# Reshaping an antibody against riboflavin kinase

The starting design was an antibody Fv modelled against riboflavin kinase from Devosia riboflavina, with its heavy chain on a basic patch and its light chain along a helix and the adjoining loop.

Target sequence: MGIRLSGCVIHGDKRGRKLGFPTANLSIAPGVELPPDGVYSCIVWLPGQTTHHGATASVGNNPTFDDVKERRVEIYIHDFDGTLYGHELNICLLTRLRDMRRFSGLDDLTGQTERDVAQSRAMLAHHALTGLLP

Starting design: VH: QVQLVQSGAEVKKPGASVKVSCKASGYTFTDYYMNWMRQAPGQGLEWMGWINPDSGNTKYAQKFQGRVTFTLDTSISTAYMELSRLRSDDTAVYYCAREGDYEGYFDYWGQGTLVTVSS VL: DVVMTQSPLSLPVTLGQPASISCRSSQSLLHRSGKTYLHWYLQKPGQSPQLLIYLGSNRASGVPDRFSGSGSGTDFTLKISRVEAEDVGVYYCMQALQWPYTFGQGTKLEIK

Co-folded model of the target and the binder:
Amino acid sequence: MGIRLSGCVIHGDKRGRKLGFPTANLSIAPGVELPPDGVYSCIVWLPGQTTHHGATASVGNNPTFDDVKERRVEIYIHDFDGTLYGHELNICLLTRLRDMRRFSGLDDLTGQTERDVAQSRAMLAHHALTGLLP
Amino acid sequence: QVQLVQSGAEVKKPGASVKVSCKASGYTFTDYYMNWMRQAPGQGLEWMGWINPDSGNTKYAQKFQGRVTFTLDTSISTAYMELSRLRSDDTAVYYCAREGDYEGYFDYWGQGTLVTVSS
Amino acid sequence: DVVMTQSPLSLPVTLGQPASISCRSSQSLLHRSGKTYLHWYLQKPGQSPQLLIYLGSNRASGVPDRFSGSGSGTDFTLKISRVEAEDVGVYYCMQALQWPYTFGQGTKLEIK
């Protein structure tokens, strides 16, 4: 059932917050194999919780950024607006929604993000996720 | 009290590289994108790209892709712009500028660094 | 790339008189959030550019209220209600909706 990952939130999501999609960058342990690059529907367990939230994650290099070769996991947690810096998150990547792509500017980025989140919510509504534990 | 102080003027030969520094003070360095612009003598402004000091992610204008590198030293609140394989038409004043509130406007600018490329 | 076109390129003005600078973009600068990503700068002689107006109409900190920005979509105007000696310099509009960010050619304001 999906790909399990965990990590500590290591960056603020300041531009994402201004655009309405605050994201968290996860520090993934060395040697953990990441799935193929792309945007995923996923679920996340917040610190100390056994129930999950829906989320949208990107895995890999964002092609909008030019010098970044390090693969990353960035997560937008649906319907969550709290602070997670320094906290450990557990996630499960479920459905790969699309490849990573370049954006021409803020409107393109925002529009695609809205579509990704809508797709993620739709896919999560179809999954039997009851009783999953971190 | 926000201040961006750039390194001094440089004279370079074609084919060399230049690295301009921009030291920030008076604010939390990692909260604001740093942008780089240039202005050739008697000409207008040209955006070169930005770096997010929080993540290290960069965006370069396509014109400079492959020749420009933005880096940081967050321990001394300093951003760097390196331009390689210099040509005479790279002669310009280079500016760093802080991006306000992630909205693409530059509310504070460095004093500028003249880079002259001549044979 | 979004092309930013300013007019006039040279603007001689009598002290105390109004001034108006036009900026046109080759595509709309209205973001889906409702914000307009058009900014104005002044570069006084021998100085770095300084922010005047951001997001279409907001005055930057310390900018006198004789400066105002207006417009929408693709057509924008910077107005100075009464020109003062310290207003001399080159005015630039800039768009920040699309990458790369792009500037207009500049408008040189001079006191005649």

All structures and outcomes here were computed, so they reflect predictions rather than measured affinities. Numbering runs sequentially along each chain, without an antibody scheme.

Heavy-chain D31 formed a salt bridge with target K14, heavy-chain D101 and E103 paired with target K18, and heavy-chain Y102 lay against target K14, R15 and K18. Light-chain H31 and R32 met the helix around target D107 and T110, while light-chain L97 and W99 made backbone hydrogen bonds to target L106 and S104, respectively.

## Candidate 1

Heavy-chain D54H, N57M and D101Q, with light-chain H31N, came out far behind the start in the prediction. The replaced residues had contacted target H11, F65, K18 and T110, among others. No reliable pose emerged, so losing the K18 salt bridge was only one possible cause.

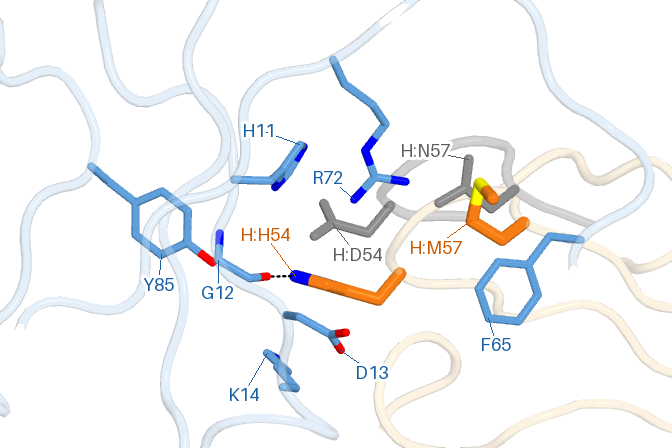
Heavy-chain D54H and N57M near target H11, G12 and F65, with old side chains gray, new ones orange and target residues blue. Here and below, any dashes link polar atoms that lie close in one sampled model; the text counts only contacts that most of the models share.

## Candidate 2

With heavy-chain N57G, K59T and Q62D plus light-chain S33W, the modelled interface improved, making this the current lead. Where serine had made no lasting contact, tryptophan rested against target L19, F21 and T110 and hydrogen-bonded to E114. Target R102 lost a like-charged lysine neighbour and gained a salt bridge to heavy-chain D62. Either gain may have outweighed the contact with target F65 that heavy-chain N57G gave up.

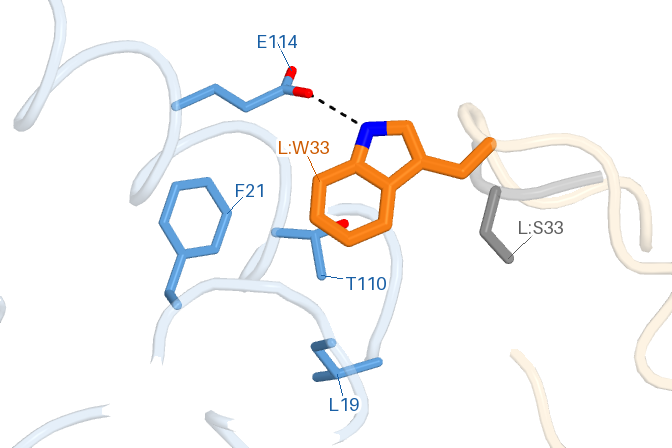
Light-chain S33W beside target L19, F21, T110 and E114.

## Candidate 3

Heavy-chain E103Y with light-chain W33Y and L97W fell far behind the current lead in the prediction. The changes removed an acidic partner of target K18, shrank the ring beside target L19 and added bulk near target D107. Without a trustworthy pose, the cause remained unclear.

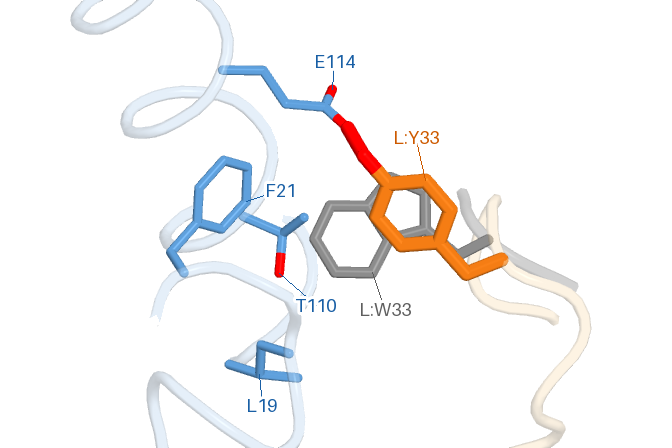
Light-chain W33Y with target L19, F21, T110 and E114.

## Candidate 4

Combining heavy-chain G104D with light-chain W33Y and L97Y made the modelled interface deteriorate sharply. The pose shifted, and target K18 paired with heavy-chain D104 and E99 while losing its bridge to heavy-chain D101. Light-chain Y97 kept leucine's contacts, but light-chain Y33 did not reach target L19 or F21. The added acid may have pulled the interface out of register.

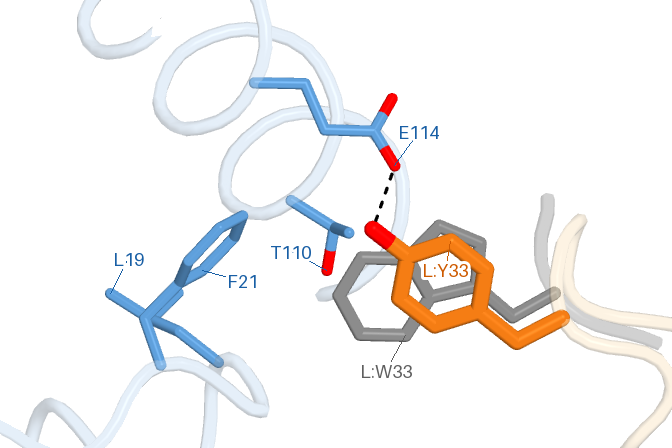
Light-chain W33Y near target L19, F21, T110 and E114.

## Candidate 5

Heavy-chain D54L and D101T with light-chain R32Y came out far behind in the prediction. Heavy-chain D54 had only grazed the target, but the other two residues had formed salt bridges with target K18 and E114. Removing those charges plausibly hurt, although the new pose was too uncertain to interpret.

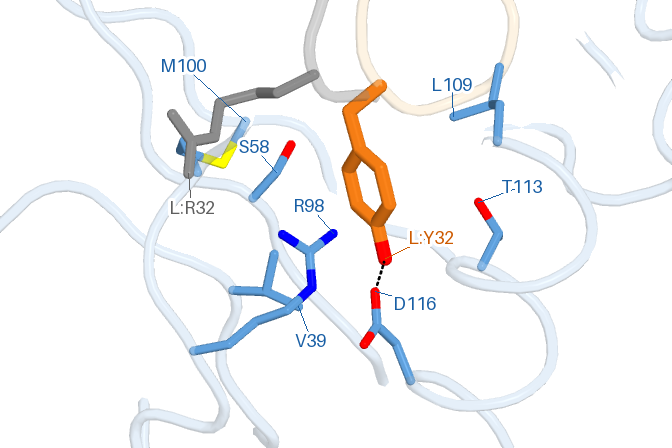
Light-chain R32Y, with the old binder overlaid on the new pose, near target R98, M100, L109 and T113.

## Candidate 6

After heavy-chain N52H and S55E and light-chain W33Y, the modelled interface improved slightly, and this became the current lead. Neither heavy-chain position held a steady contact before or after. Tyrosine let go of target F21 but kept L19, T110 and the E114 hydrogen bond. The smaller ring therefore seemed adequate, though these contacts did not explain the gain.

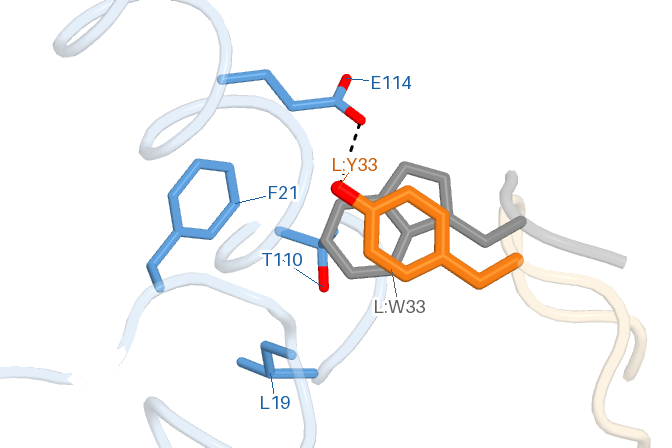
Light-chain W33Y alongside target L19, F21, T110 and E114.

## Candidate 7

Heavy-chain D31E alone finished about level in the prediction and was not kept. The longer acid lost the salt bridge to target K14. Meanwhile, heavy-chain Y33 moved its hydrogen bond from target R15 to D13 and heavy-chain H52 reached target G12, perhaps compensating.

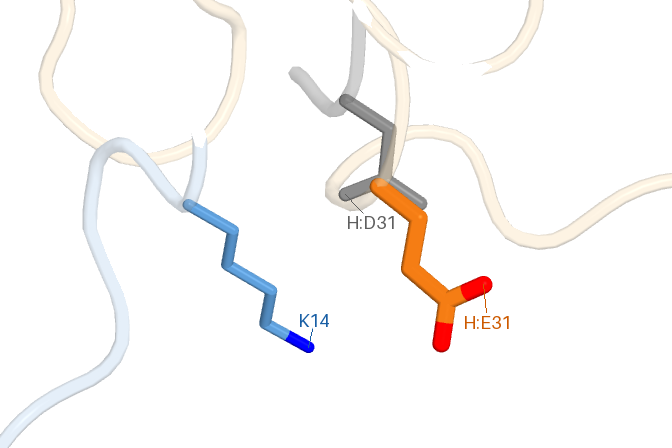
Heavy-chain D31E with target K14.

## Candidate 8

With heavy-chain N35H and D62Q, the modelled interface deteriorated. Neither position steadily touched the target in either model; even the earlier bridge to target R102 was not persistent in the current lead. The effect may have been indirect, since heavy-chain Y33 and Y102 both lost contacts with target R15.

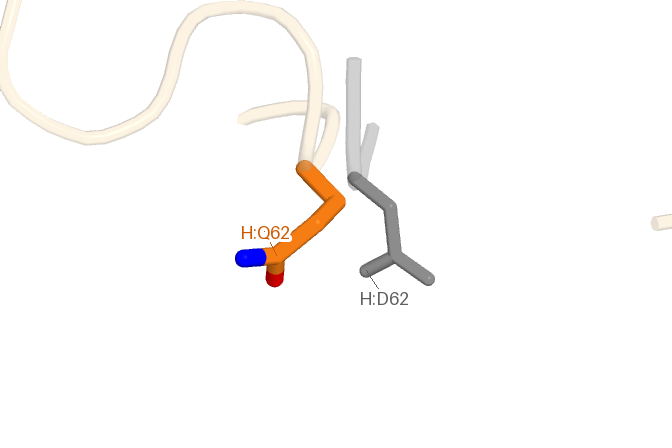
Heavy-chain D62Q, with no target residue close enough to draw.

## Candidate 9

Light-chain Q98Y alone came out ahead in the prediction and became the current lead. Glutamine had only brushed target S104 and G105, whereas tyrosine settled against S104. Its broad, rigid ring may have supported a stretch already held by backbone hydrogen bonds on either side. Elsewhere, heavy-chain Y102 gained contact with target K18.

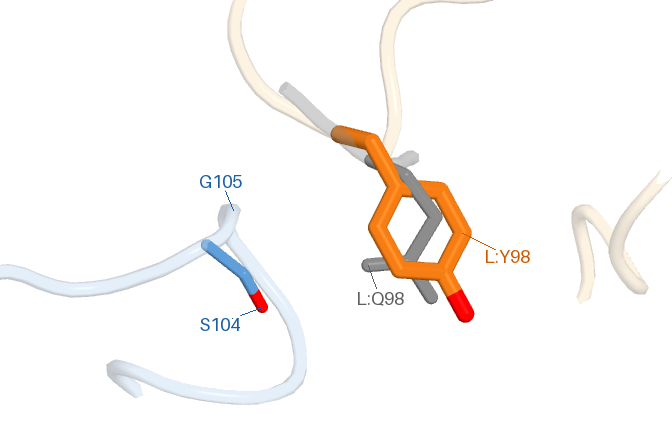
Light-chain Q98Y beside target S104 and G105.

## Candidate 10

Heavy-chain H52N, G56S and T59F slipped slightly behind in the prediction. None of the old residues had a lasting contact, and of the new ones only phenylalanine found one, against target R102. Light-chain W99 lost touch with target L109, which may have offset that addition.

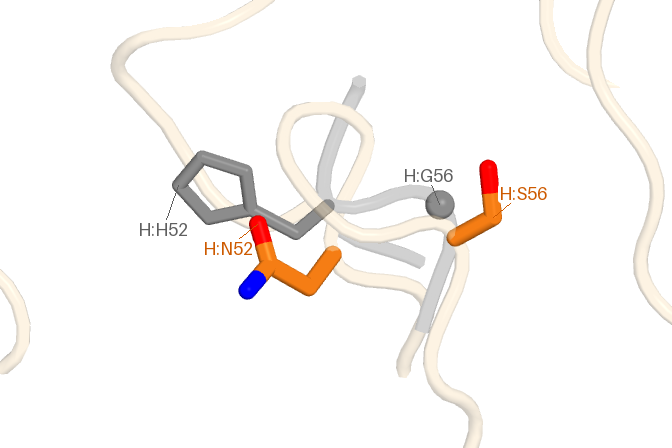
Heavy-chain G56S and H52N, with no target residue near enough to show.

## Candidate 11

When heavy-chain Y102D was paired with light-chain Y98N, the modelled interface deteriorated. Aspartate contacted target K18 but no longer covered K14 and R15, and asparagine merely skimmed target S104 and G105. Heavy-chain D101 also lost its salt bridge. Losing either ring could have been responsible.

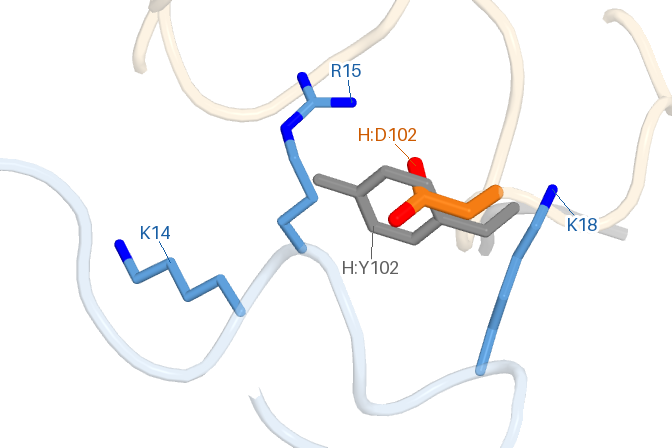
Heavy-chain Y102D with target K14, R15 and K18.

## Candidate 12

Heavy-chain H52N, Q65E and G104L came out slightly behind in the prediction. Leucine reached target L106, which glycine had not, while the other two positions stayed out of steady contact. Heavy-chain D101 and E103 sat less snugly against target K18, suggesting that the bulk disturbed its neighbours.

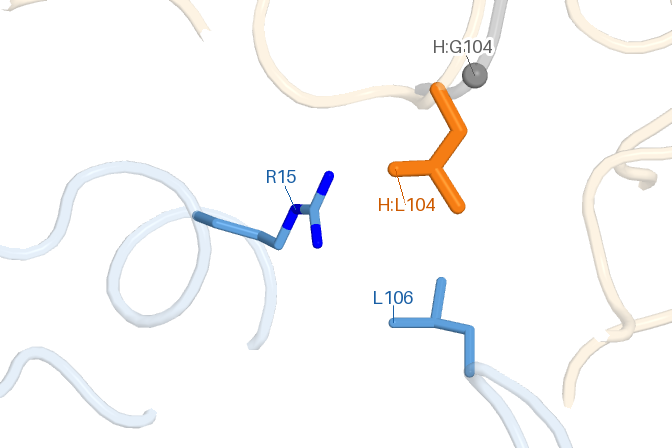
Heavy-chain G104L near target R15 and L106.

## Candidate 13

With heavy-chain H52N and T59Y, the modelled interface deteriorated slightly. Unlike threonine, the tyrosine lay against target R102, but heavy-chain Y102 lost contact with target K18. All three slight setbacks shared heavy-chain H52N, although no candidate isolated it and no direct contact explained a cost.

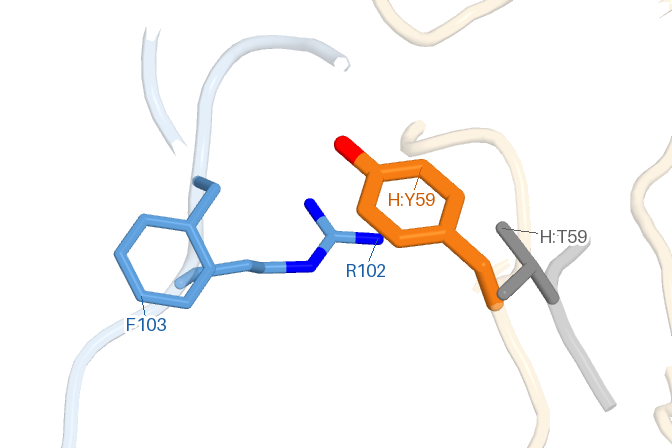
Heavy-chain T59Y beside target R102 and F103.

## Candidate 14

Heavy-chain D31Y and Y102D ended behind the current lead in the prediction. The new tyrosine touched target K14 but could not replace the salt bridge. The pose shifted, and the new aspartate met target G16 and R17 instead of the K14, R15 and K18 patch. Heavy-chain D101 again lost its bridge, hinting that the neighbouring ring had helped position it.

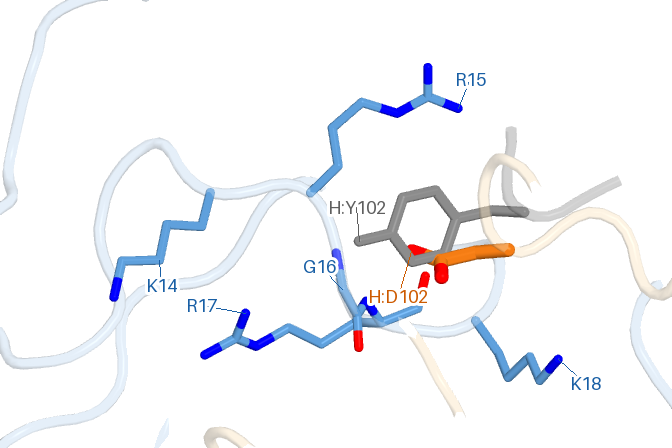
Heavy-chain Y102D with target K14, R15, G16, R17 and K18.

## The final design

Candidate 9 was the best overall, far ahead of the start in the prediction and with a confidently modelled interface. It carried heavy-chain N52H, S55E, N57G, K59T and Q62D, plus light-chain S33Y and Q98Y.

Final sequence: VH: QVQLVQSGAEVKKPGASVKVSCKASGYTFTDYYMNWMRQAPGQGLEWMGWIHPDEGGTTYADKFQGRVTFTLDTSISTAYMELSRLRSDDTAVYYCAREGDYEGYFDYWGQGTLVTVSS VL: DVVMTQSPLSLPVTLGQPASISCRSSQSLLHRYGKTYLHWYLQKPGQSPQLLIYLGSNRASGVPDRFSGSGSGTDFTLKISRVEAEDVGVYYCMQALYWPYTFGQGTKLEIK

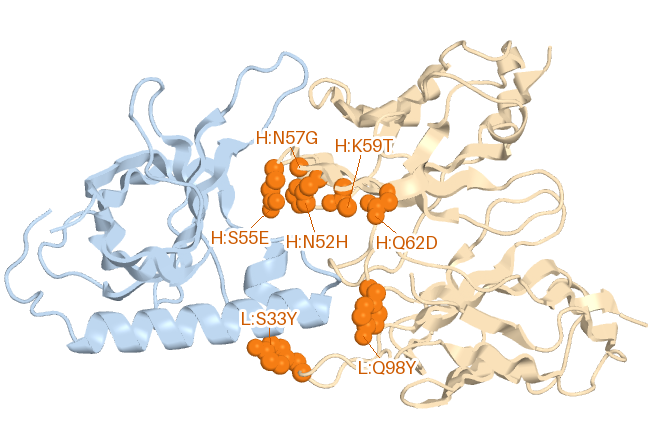
The final complex, with the target pale blue, the binder pale orange and side chains that differ from the start as orange spheres.

## What this target wants

At the basic patch, the predictions favored acids flanking an aromatic ring: heavy-chain D101 and E103 for target K18, with heavy-chain Y102 lying across target K14, R15 and K18. Near target R102, they appeared to favor an acid over a lysine, though that salt bridge came and went.

Along the helix, they favored light-chain H31 hydrogen-bonding to target T110, light-chain R32 pairing with target D107 and E114, and an aromatic hydrogen-bond donor at light-chain position 33. The target's S104 to L106 stretch suited backbone pairing with light-chain L97 and W99, with a tyrosine between them, the only change that improved the prediction when tested alone.

The predictions disfavored candidates that removed the acids serving target K18, replaced heavy-chain Y102 with aspartate, or enlarged heavy-chain G104 or light-chain L97. Those changes always came with others, so the safest reading is to avoid buying a new contact at the expense of established ones.